The binder covers a surface of the actinomycete transcriptional regulator WhiB where helices and loops bring aromatic side chains together with several acidic ones. The binder is a nanobody, and it meets this surface with its three CDR loops and part of its framework.

Target sequence: MDWKLDAACQGEDPERFFPVGHSGSALLQEQQAKDVCRRCPVVEQCLAWAMDTRQEFGVWGGRNEDERRSMRRRAARQTRTDTSRS

Starting nanobody: QVQLVESGGGLVQPGGSLRLSCAASGFTFSNSLMTWVRQAPGKGPEWIAVILKDGRTKRTDSTKGRFTISRDNAKNTLYLQMTSLKPEDTALYYCAKMTTPFSGYDDGYRGPGTQVTVSS

In silico complex, binder last:
């Protein structure tokens, strides 16, 4: 809770962080959201929270929905393979 | 002062349908990002869907397309159309005004909720 009050996105239009579609304007909106996250003093806490709570929408901690989904899939594969790898 | 009041919940049999409504006041509804969130007993809140100011939407995969968010800006009302309801959909359903990306999760600008219970 406390770290959310320090997040740079608190002063921004929240819609910026929920781009819809794959149009040029949606990609620009996503980049603008990531730029805010890039300067955010709690970006690492935000990303960890979004991963832990499995946020399916929006840009969190500088990562879009697809990036976070990929990160979760990689972590799950790594857990399953830890006992079978040297 | 932001006020959100959900309605339309109730007891319904599996396979049934409900339409939830969320009456909004105290802010410019047409200029607000809105969401539906649900919370089952003993679980954290789950964002179900988000609707943008222009009516475009995003939905969670967990409902597999059975739920549709919509808005009527002329009536200051947000809707959630639920179909093919299952027992696992049993939860308290809230609408929320998103003022930050964290809105709806932290109990900020959301209503008291309306109970949906799916049981035979």
């Amino acid at each position: 809770m406390d770290w959310k009050l320090d997040a740079a996105c608190q002063g921004e239009d929240p819609e910026r962080f929920f781009p819809v579609g794959h149009s040029g304007s949606a990609l620009l909106q996503e980049q603008q959201a990531k730029d805010v996250c890039r300067r955010c003093p709690v970006v690492e806490q935000c990303l960890a929270w979004a991963m832990d709570t499995r946020q399916e929408f929006g840009v969190w901690g500088g990562r879009n929905e697809d990036e976070r989904r990929s990160m979760r899939r990689r972590a799950a594969r790594q857990t399953r393979t830890d006992t079978s790898r040297s | 002062q932001v006020q959100l009041v959900e309605s339309g919940g109730g007891l319904v049999q599996p396979g049934g349908s409900l339409r939830l409504s969320c009456a909004a006041s105290g802010f410019t509804f047409s200029n607000s990002l809105m969401t539906w969130v649900r919370q089952a007993p003993g679980k954290g809140p789950e964002w179900i869907a988000v609707i943008l100011k222009d009516g475009r939407t995003k939905r969670t995969d967990s409902t597999k397309g059975r739920f549709t968010i919509s808005r009527d800006n002329a009536k200051n009302t947000l809707y959630l159309q639920m179909t093919s309801l299952k027992p696992e959909d049993t939860a308290l359903y809230y609408c929320a005004k998103m003022t930050t990306p964290f809105s709806g999760y932290d109990d900020g600008y959301r209503g008291p909720g309306t109970q949906v219970t799916v049981s035979s």

All structures and binding outcomes here are computed, and none has been measured in an experiment. Residues are numbered sequentially along each chain, without an antibody numbering scheme. Each mutant is built on and compared with the working design, the best one so far.

## Mutant 1

Q: How does K53D/P101M compare with the starting design in predicted affinity?

A: It falls short. The binder's Lys53 forms a salt bridge with target Asp13, and its Pro101 nestles against target Cys9, Pro14, Phe17, Phe18 and Trp60. The mutant cannot be placed reliably. Asp53 may be repelled by the acidic patch, but either substitution could be responsible.

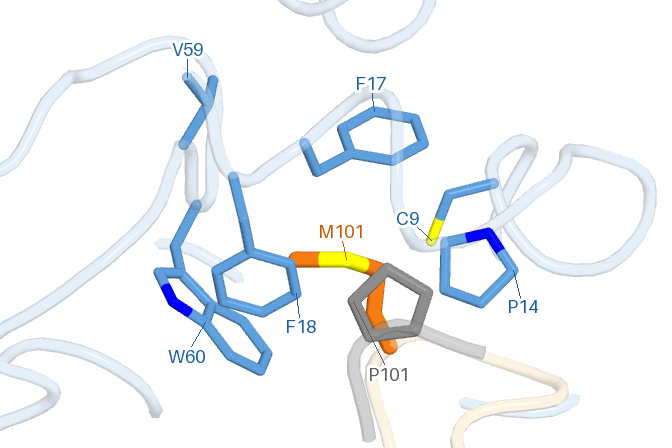
P101M is shown with the old side chain gray, the new one orange, and target residues including Pro14, Phe17 and Trp60 blue. Each close-up shows one of several predicted models, with close polar atoms joined by dashes; some don't hold up in repeat predictions, and the text doesn't count them.

## Mutant 2

Q: Is the nanobody predicted to bind better with K58A?

A: No, about the same. In CDR2, Lys58 hydrogen-bonds to the target's Pro19 backbone, pairs with Glu65 and touches Val20 and Phe57. Alanine keeps only Phe57, suggesting that the lysine's polar contacts bring little net benefit.

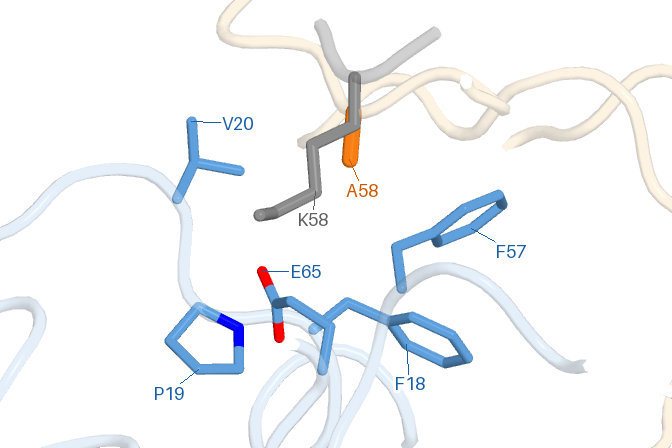
K58A is shown with target Pro19, Val20, Phe57 and Glu65.

## Mutant 3

Q: Up, down or flat: where does modelled binding go after L52Y?

A: Flat. Tyrosine keeps this CDR2 leucine's contacts with target Glu15 and Val20, and adds packing and a backbone hydrogen bond at Phe18. Binder Arg56 and Lys58 no longer lie against Val20, which may offset the gain.

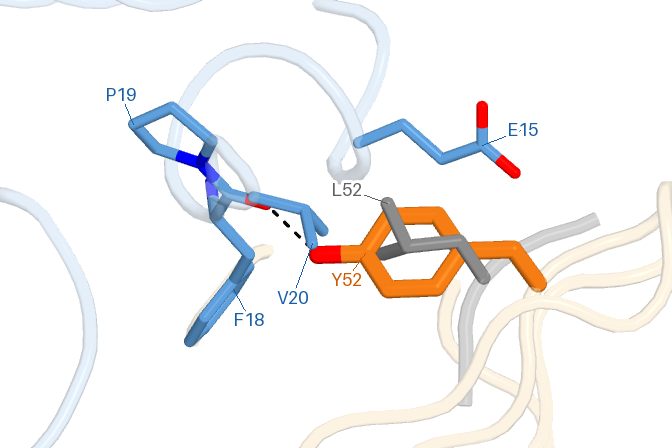
L52Y is shown with target Glu15, Phe18 and Val20.

## Mutant 4

Q: Is K53L expected to bind more tightly than the working design?

A: No, less tightly. Leucine cannot replace the CDR2 lysine's salt bridge to target Asp13, and no dependable bound arrangement emerges. With target Glu15 also alongside, this position probably prefers a positive charge.

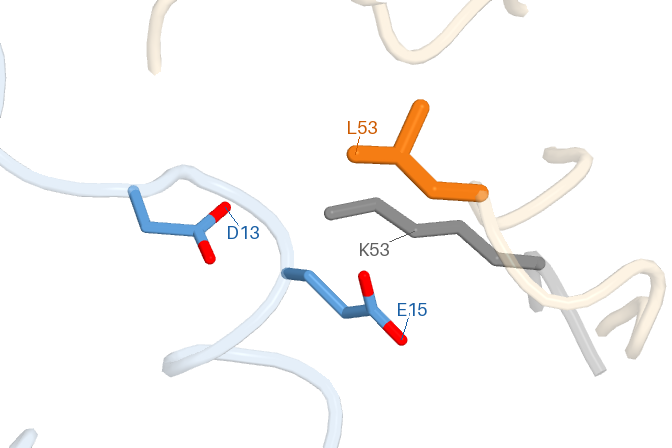
K53L is shown with target Asp13 and Glu15.

## Mutant 5

Q: What is the predicted outcome of L33V/Y105W?

A: Unchanged binding. In CDR1, the shorter Val33 keeps target Glu15 but loses Pro14 and Phe18. In CDR3, the larger Trp105 keeps target Trp49 and reaches Thr53. The effects may cancel, or both may be small.

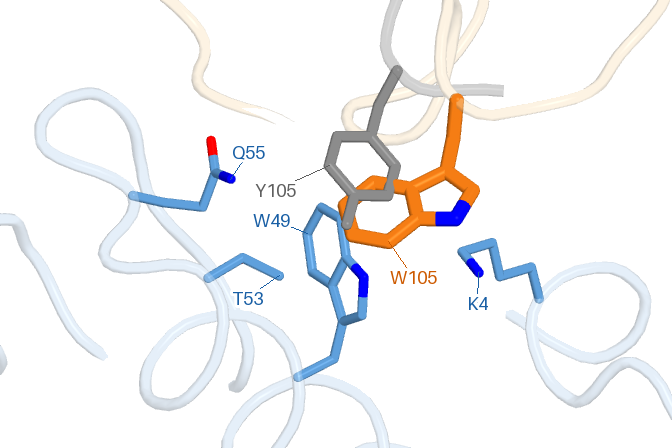
Y105W is shown with target Trp49 and Thr53.

## Mutant 6

Q: How does the computed affinity of L33H/T99R compare with the working design's?

A: It is lower. Binder Leu33 rests on target Pro14, Glu15 and Phe18, while Thr99 in CDR3 only grazes Glu12 and Pro14. The mutant has no trustworthy placement, so contacts cannot tell us whether the more polar histidine or the bulkier arginine is responsible.

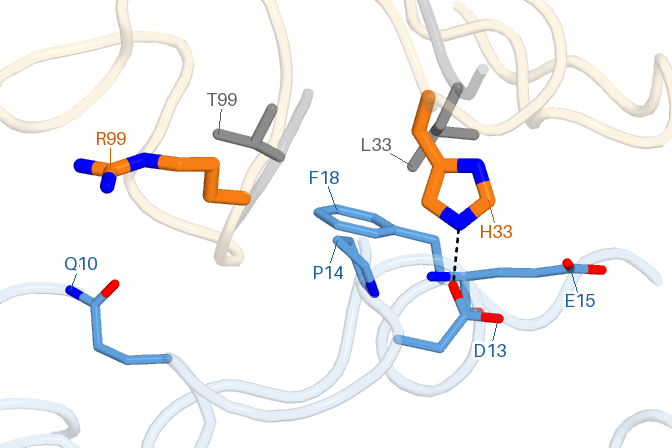
L33H/T99R is shown with target Pro14, Glu15 and Phe18.

## Mutant 7

Q: Does P101R/D106Y improve predicted binding?

A: No, it stays about the same. In CDR3, Arg101 keeps most of proline's partners, losing target Phe18 but hydrogen-bonding to the Val59 backbone. Its aliphatic stem may stand in for the ring. Tyr106 touches target Lys4, as the aspartate does.

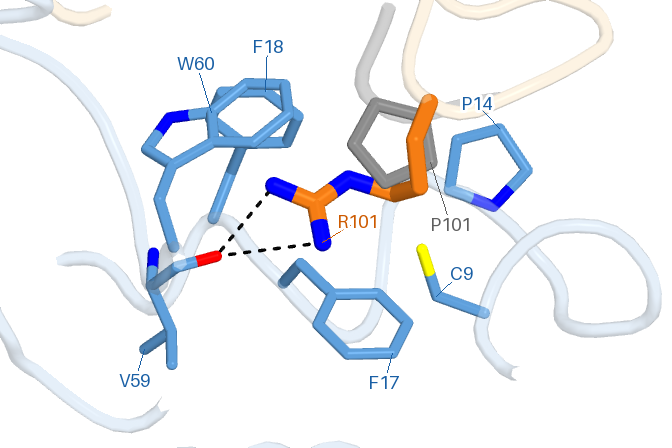
P101R is shown with target Phe17, Phe18, Val59 and Trp60.

## Mutant 8

Q: Is computed binding up, down or flat after K58P?

A: Up, and this becomes the working design. Proline gives up the lysine's bonds to target Pro19 and Glu65 but stays against Val20 and Phe57. Alanine misses Val20 and brings no gain, so the benefit may come from compact nonpolar packing or a stiffer backbone.

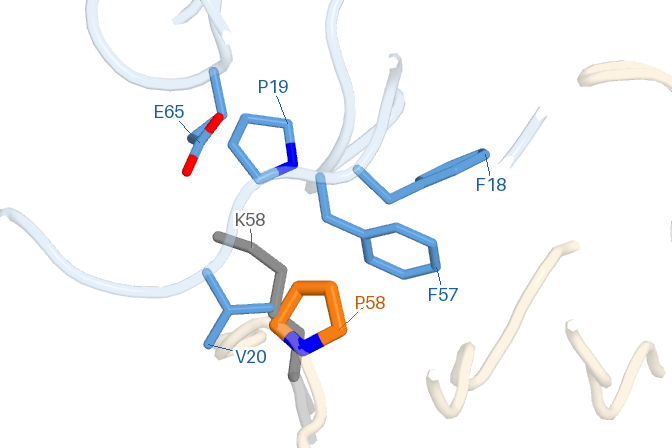
K58P is shown with target Pro19, Val20, Phe57 and Glu65.

## Mutant 9

Q: Is P58Y/T99F predicted to hold the target more tightly?

A: No, far less tightly. Both substitutions add aromatic bulk, one where binder Pro58 fits against target Val20 and Phe57, the other where Thr99 skims target Glu12 and Pro14. No convincing complex results. Crowding is plausible at either site.

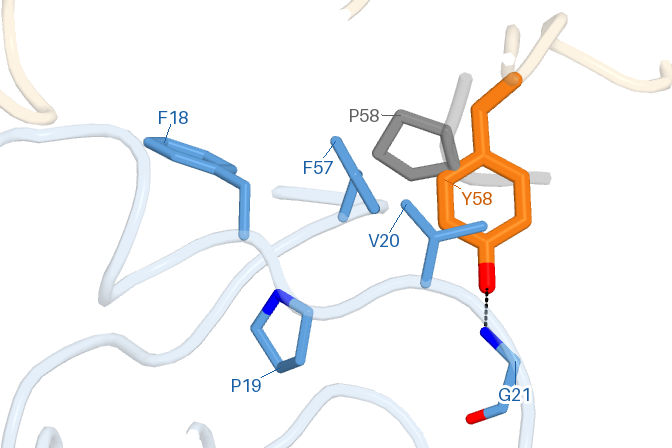
P58Y is shown with target Pro19, Val20 and Phe57.

## Mutant 10

Q: How would you describe the modelled outcome of T100V/D106Q?

A: Binding is unchanged. Binder Thr100 touches target Gln10, and valine also reaches Cys9, Pro14 and Phe17. Gln106 replaces a salt bridge to target Lys4 with a hydrogen bond. The nanobody shifts and its Pro101 trades Pro14 and Phe17 for Trp3 and Lys4, so packing seems mostly redistributed.

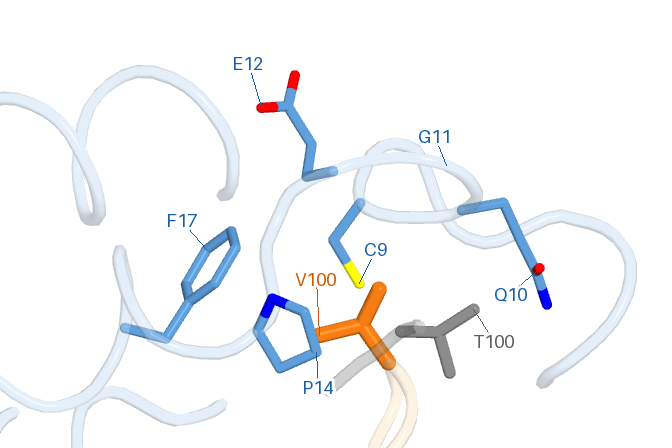
T100V is shown with target Cys9, Gln10, Pro14 and Phe17.

## Mutant 11

Q: Where does K53R/Y105I stand against the working design in predicted affinity?

A: It matches closely. Binder Lys53 now only leans on target Glu15, whereas arginine forms salt bridges with Asp13 and Glu15 and a backbone hydrogen bond to Glu15. Ile105 loses the tyrosine's contacts with target Lys4 and Trp49, possibly cancelling a gain.

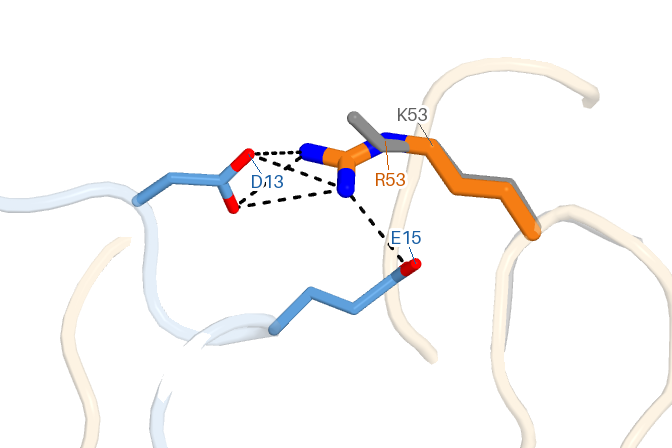
K53R is shown with target Asp13 and Glu15.

## Mutant 12

Q: Is better binding expected with T99D/T100K?

A: Yes, better, and both substitutions join K58P in the working design. In CDR3, Asp99 only brushes target Pro14, and Lys100 touches target Gln10 as threonine does. These nearly unchanged contacts do not explain the gain, and neither substitution is tested alone.

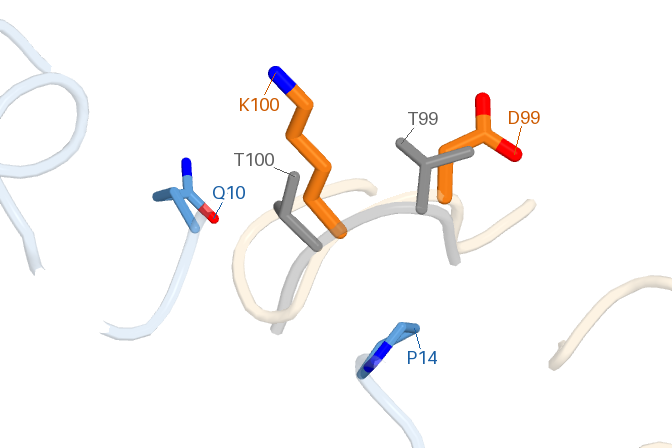
T99D/T100K is shown with target Gln10 and Pro14.

## Mutant 13

Q: Does predicted binding go up, go down or stay flat with R59I/F102W?

A: Far down. Binder Phe102 sits in a pocket that includes target Trp3, Cys9, Cys46, Trp49 and Trp60, while Arg59 hardly reaches target Glu56 and Phe57. The mutant finds no reliable fit. Tryptophan may be too large for the pocket, though R59I could contribute.

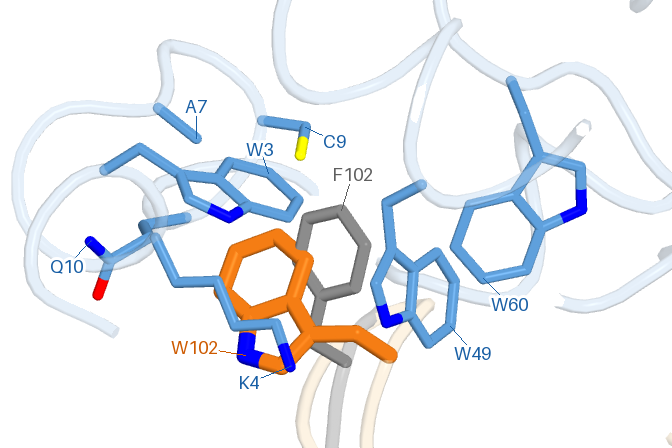
F102W is shown with target Trp3, Cys9, Trp49 and Trp60.

## Mutant 14

Q: Is K53R/T57S modelled to bind more tightly than the working design?

A: Yes, more tightly, and both substitutions carry forward. Binder Lys53 scarcely meets target Glu15, but Arg53 makes salt bridges with Asp13 and Glu15, plus a backbone hydrogen bond to Glu15. Binder position 57 remains marginal to target Val20. Arginine looks the likelier cause, although it is not isolated.

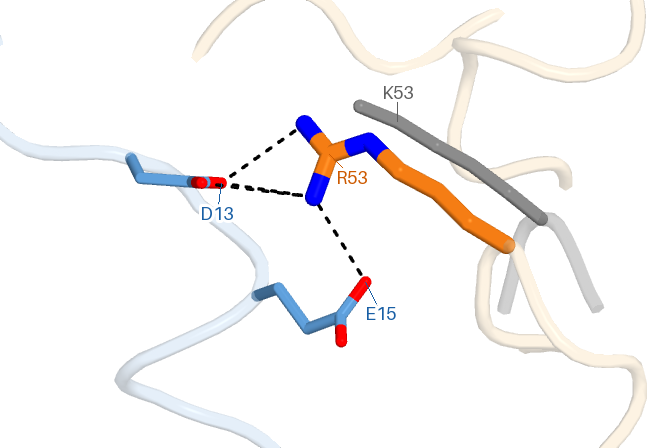
K53R is shown beside target Asp13 and Glu15.

## Mutant 15

Q: What does R53N/P58W do to predicted binding?

A: It greatly impairs it. Asparagine removes the charge that pairs with target Asp13 and Glu15, and tryptophan puts a large ring where proline meets target Val20 and Phe57. The mutant cannot be positioned with confidence, and either change could account for that.

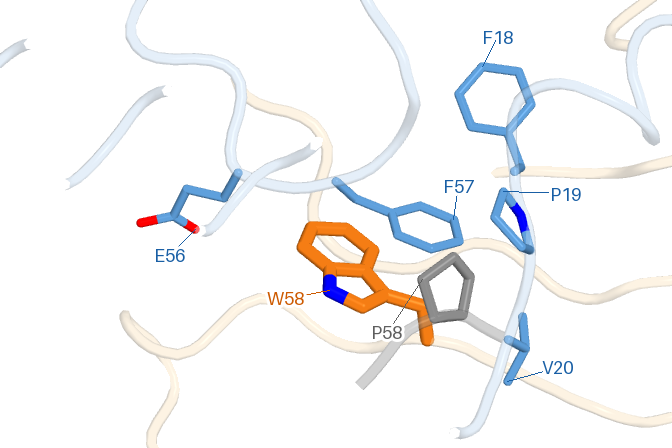
P58W is shown with target Phe18, Val20 and Phe57.

## Mutant 16

Q: How does F102Y compare with the working design in expected affinity?

A: It falls short. Tyrosine stays among target Trp3, Lys4, Cys9, Trp49 and Trp60 but loses Gln10. It adds only a hydroxyl, which is probably costly to accommodate in this largely nonpolar pocket.

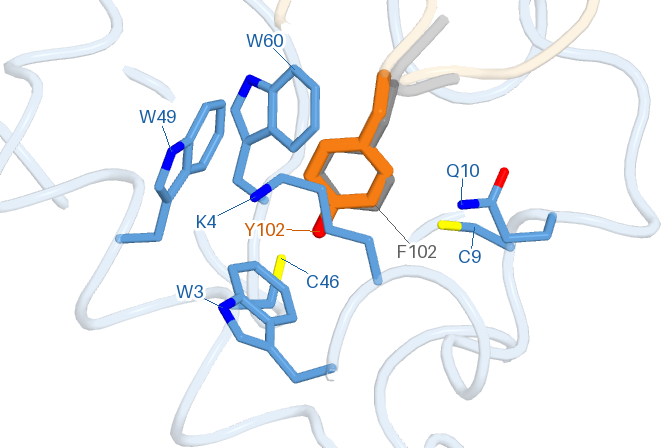
F102Y is shown with target Trp3, Gln10, Trp49 and Trp60.

## Mutant 17

Q: Is computed binding better with P101I/F102Y?

A: No, worse. Ile101 gains target Phe18 but loses Gln10 and Pro14, while Tyr102 loses target Cys9 and Gln10. F102Y is unfavorable alone, so isoleucine fails to rescue it, but its own effect is unclear.

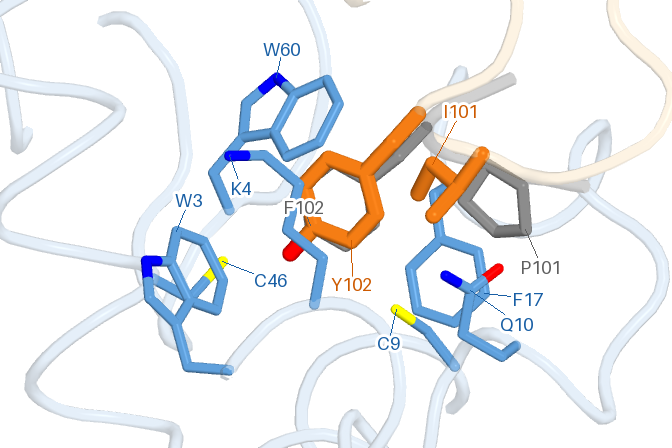
P101I/F102Y is shown with target Trp3, Cys9, Phe17 and Trp60.

## The resulting design

The best design overall is mutant 14, which carries K53R/T57S/K58P/T99D/T100K. It is predicted to bind far better than the start, with moderate confidence in its modelled interface.

Final sequence: QVQLVESGGGLVQPGGSLRLSCAASGFTFSNSLMTWVRQAPGKGPEWIAVILRDGRSPRTDSTKGRFTISRDNAKNTLYLQMTSLKPEDTALYYCAKMDKPFSGYDDGYRGPGTQVTVSS

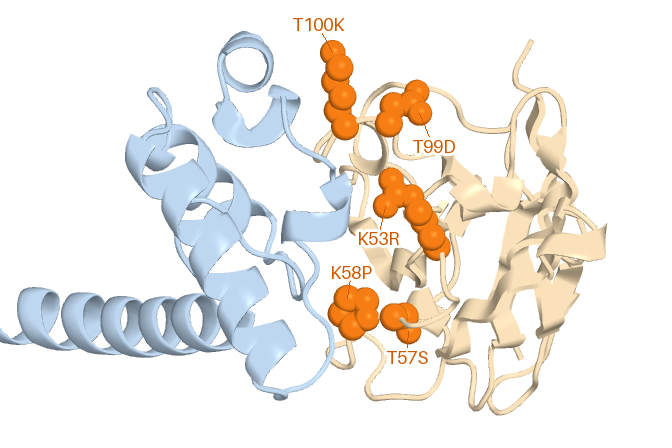
The whole final complex is shown with the target pale blue, the binder pale orange, and side chains that differ from the start as orange spheres.

## What this target wants from a binder

The predictions favor a nonpolar CDR3 anchor, with Phe102 among target Trp3, Trp49 and Trp60, and Pro101 against target Cys9, Pro14 and Phe17. Position 101 has some latitude, since arginine is tolerated alongside D106Y. Binder Leu33, Trp47, Val50 and Met98 extend the packing over target Phe18 and Phe57.

In CDR2, they favor a positive side chain at 53 facing target Asp13 and Glu15, with arginine pairing with both, and a compact proline at 58 against target Val20 and Phe57. Binder Asp99 and Lys100 are favored as a pair, for reasons the contacts leave open.

The clearest things to avoid are a hydroxyl on the ring at 102 and loss of the positive charge at 53. Tryptophan at 102 and large aromatics at 58 also look risky, though they appear only in double mutants. Extra contacts, such as those of Tyr52, do not by themselves ensure better predicted binding.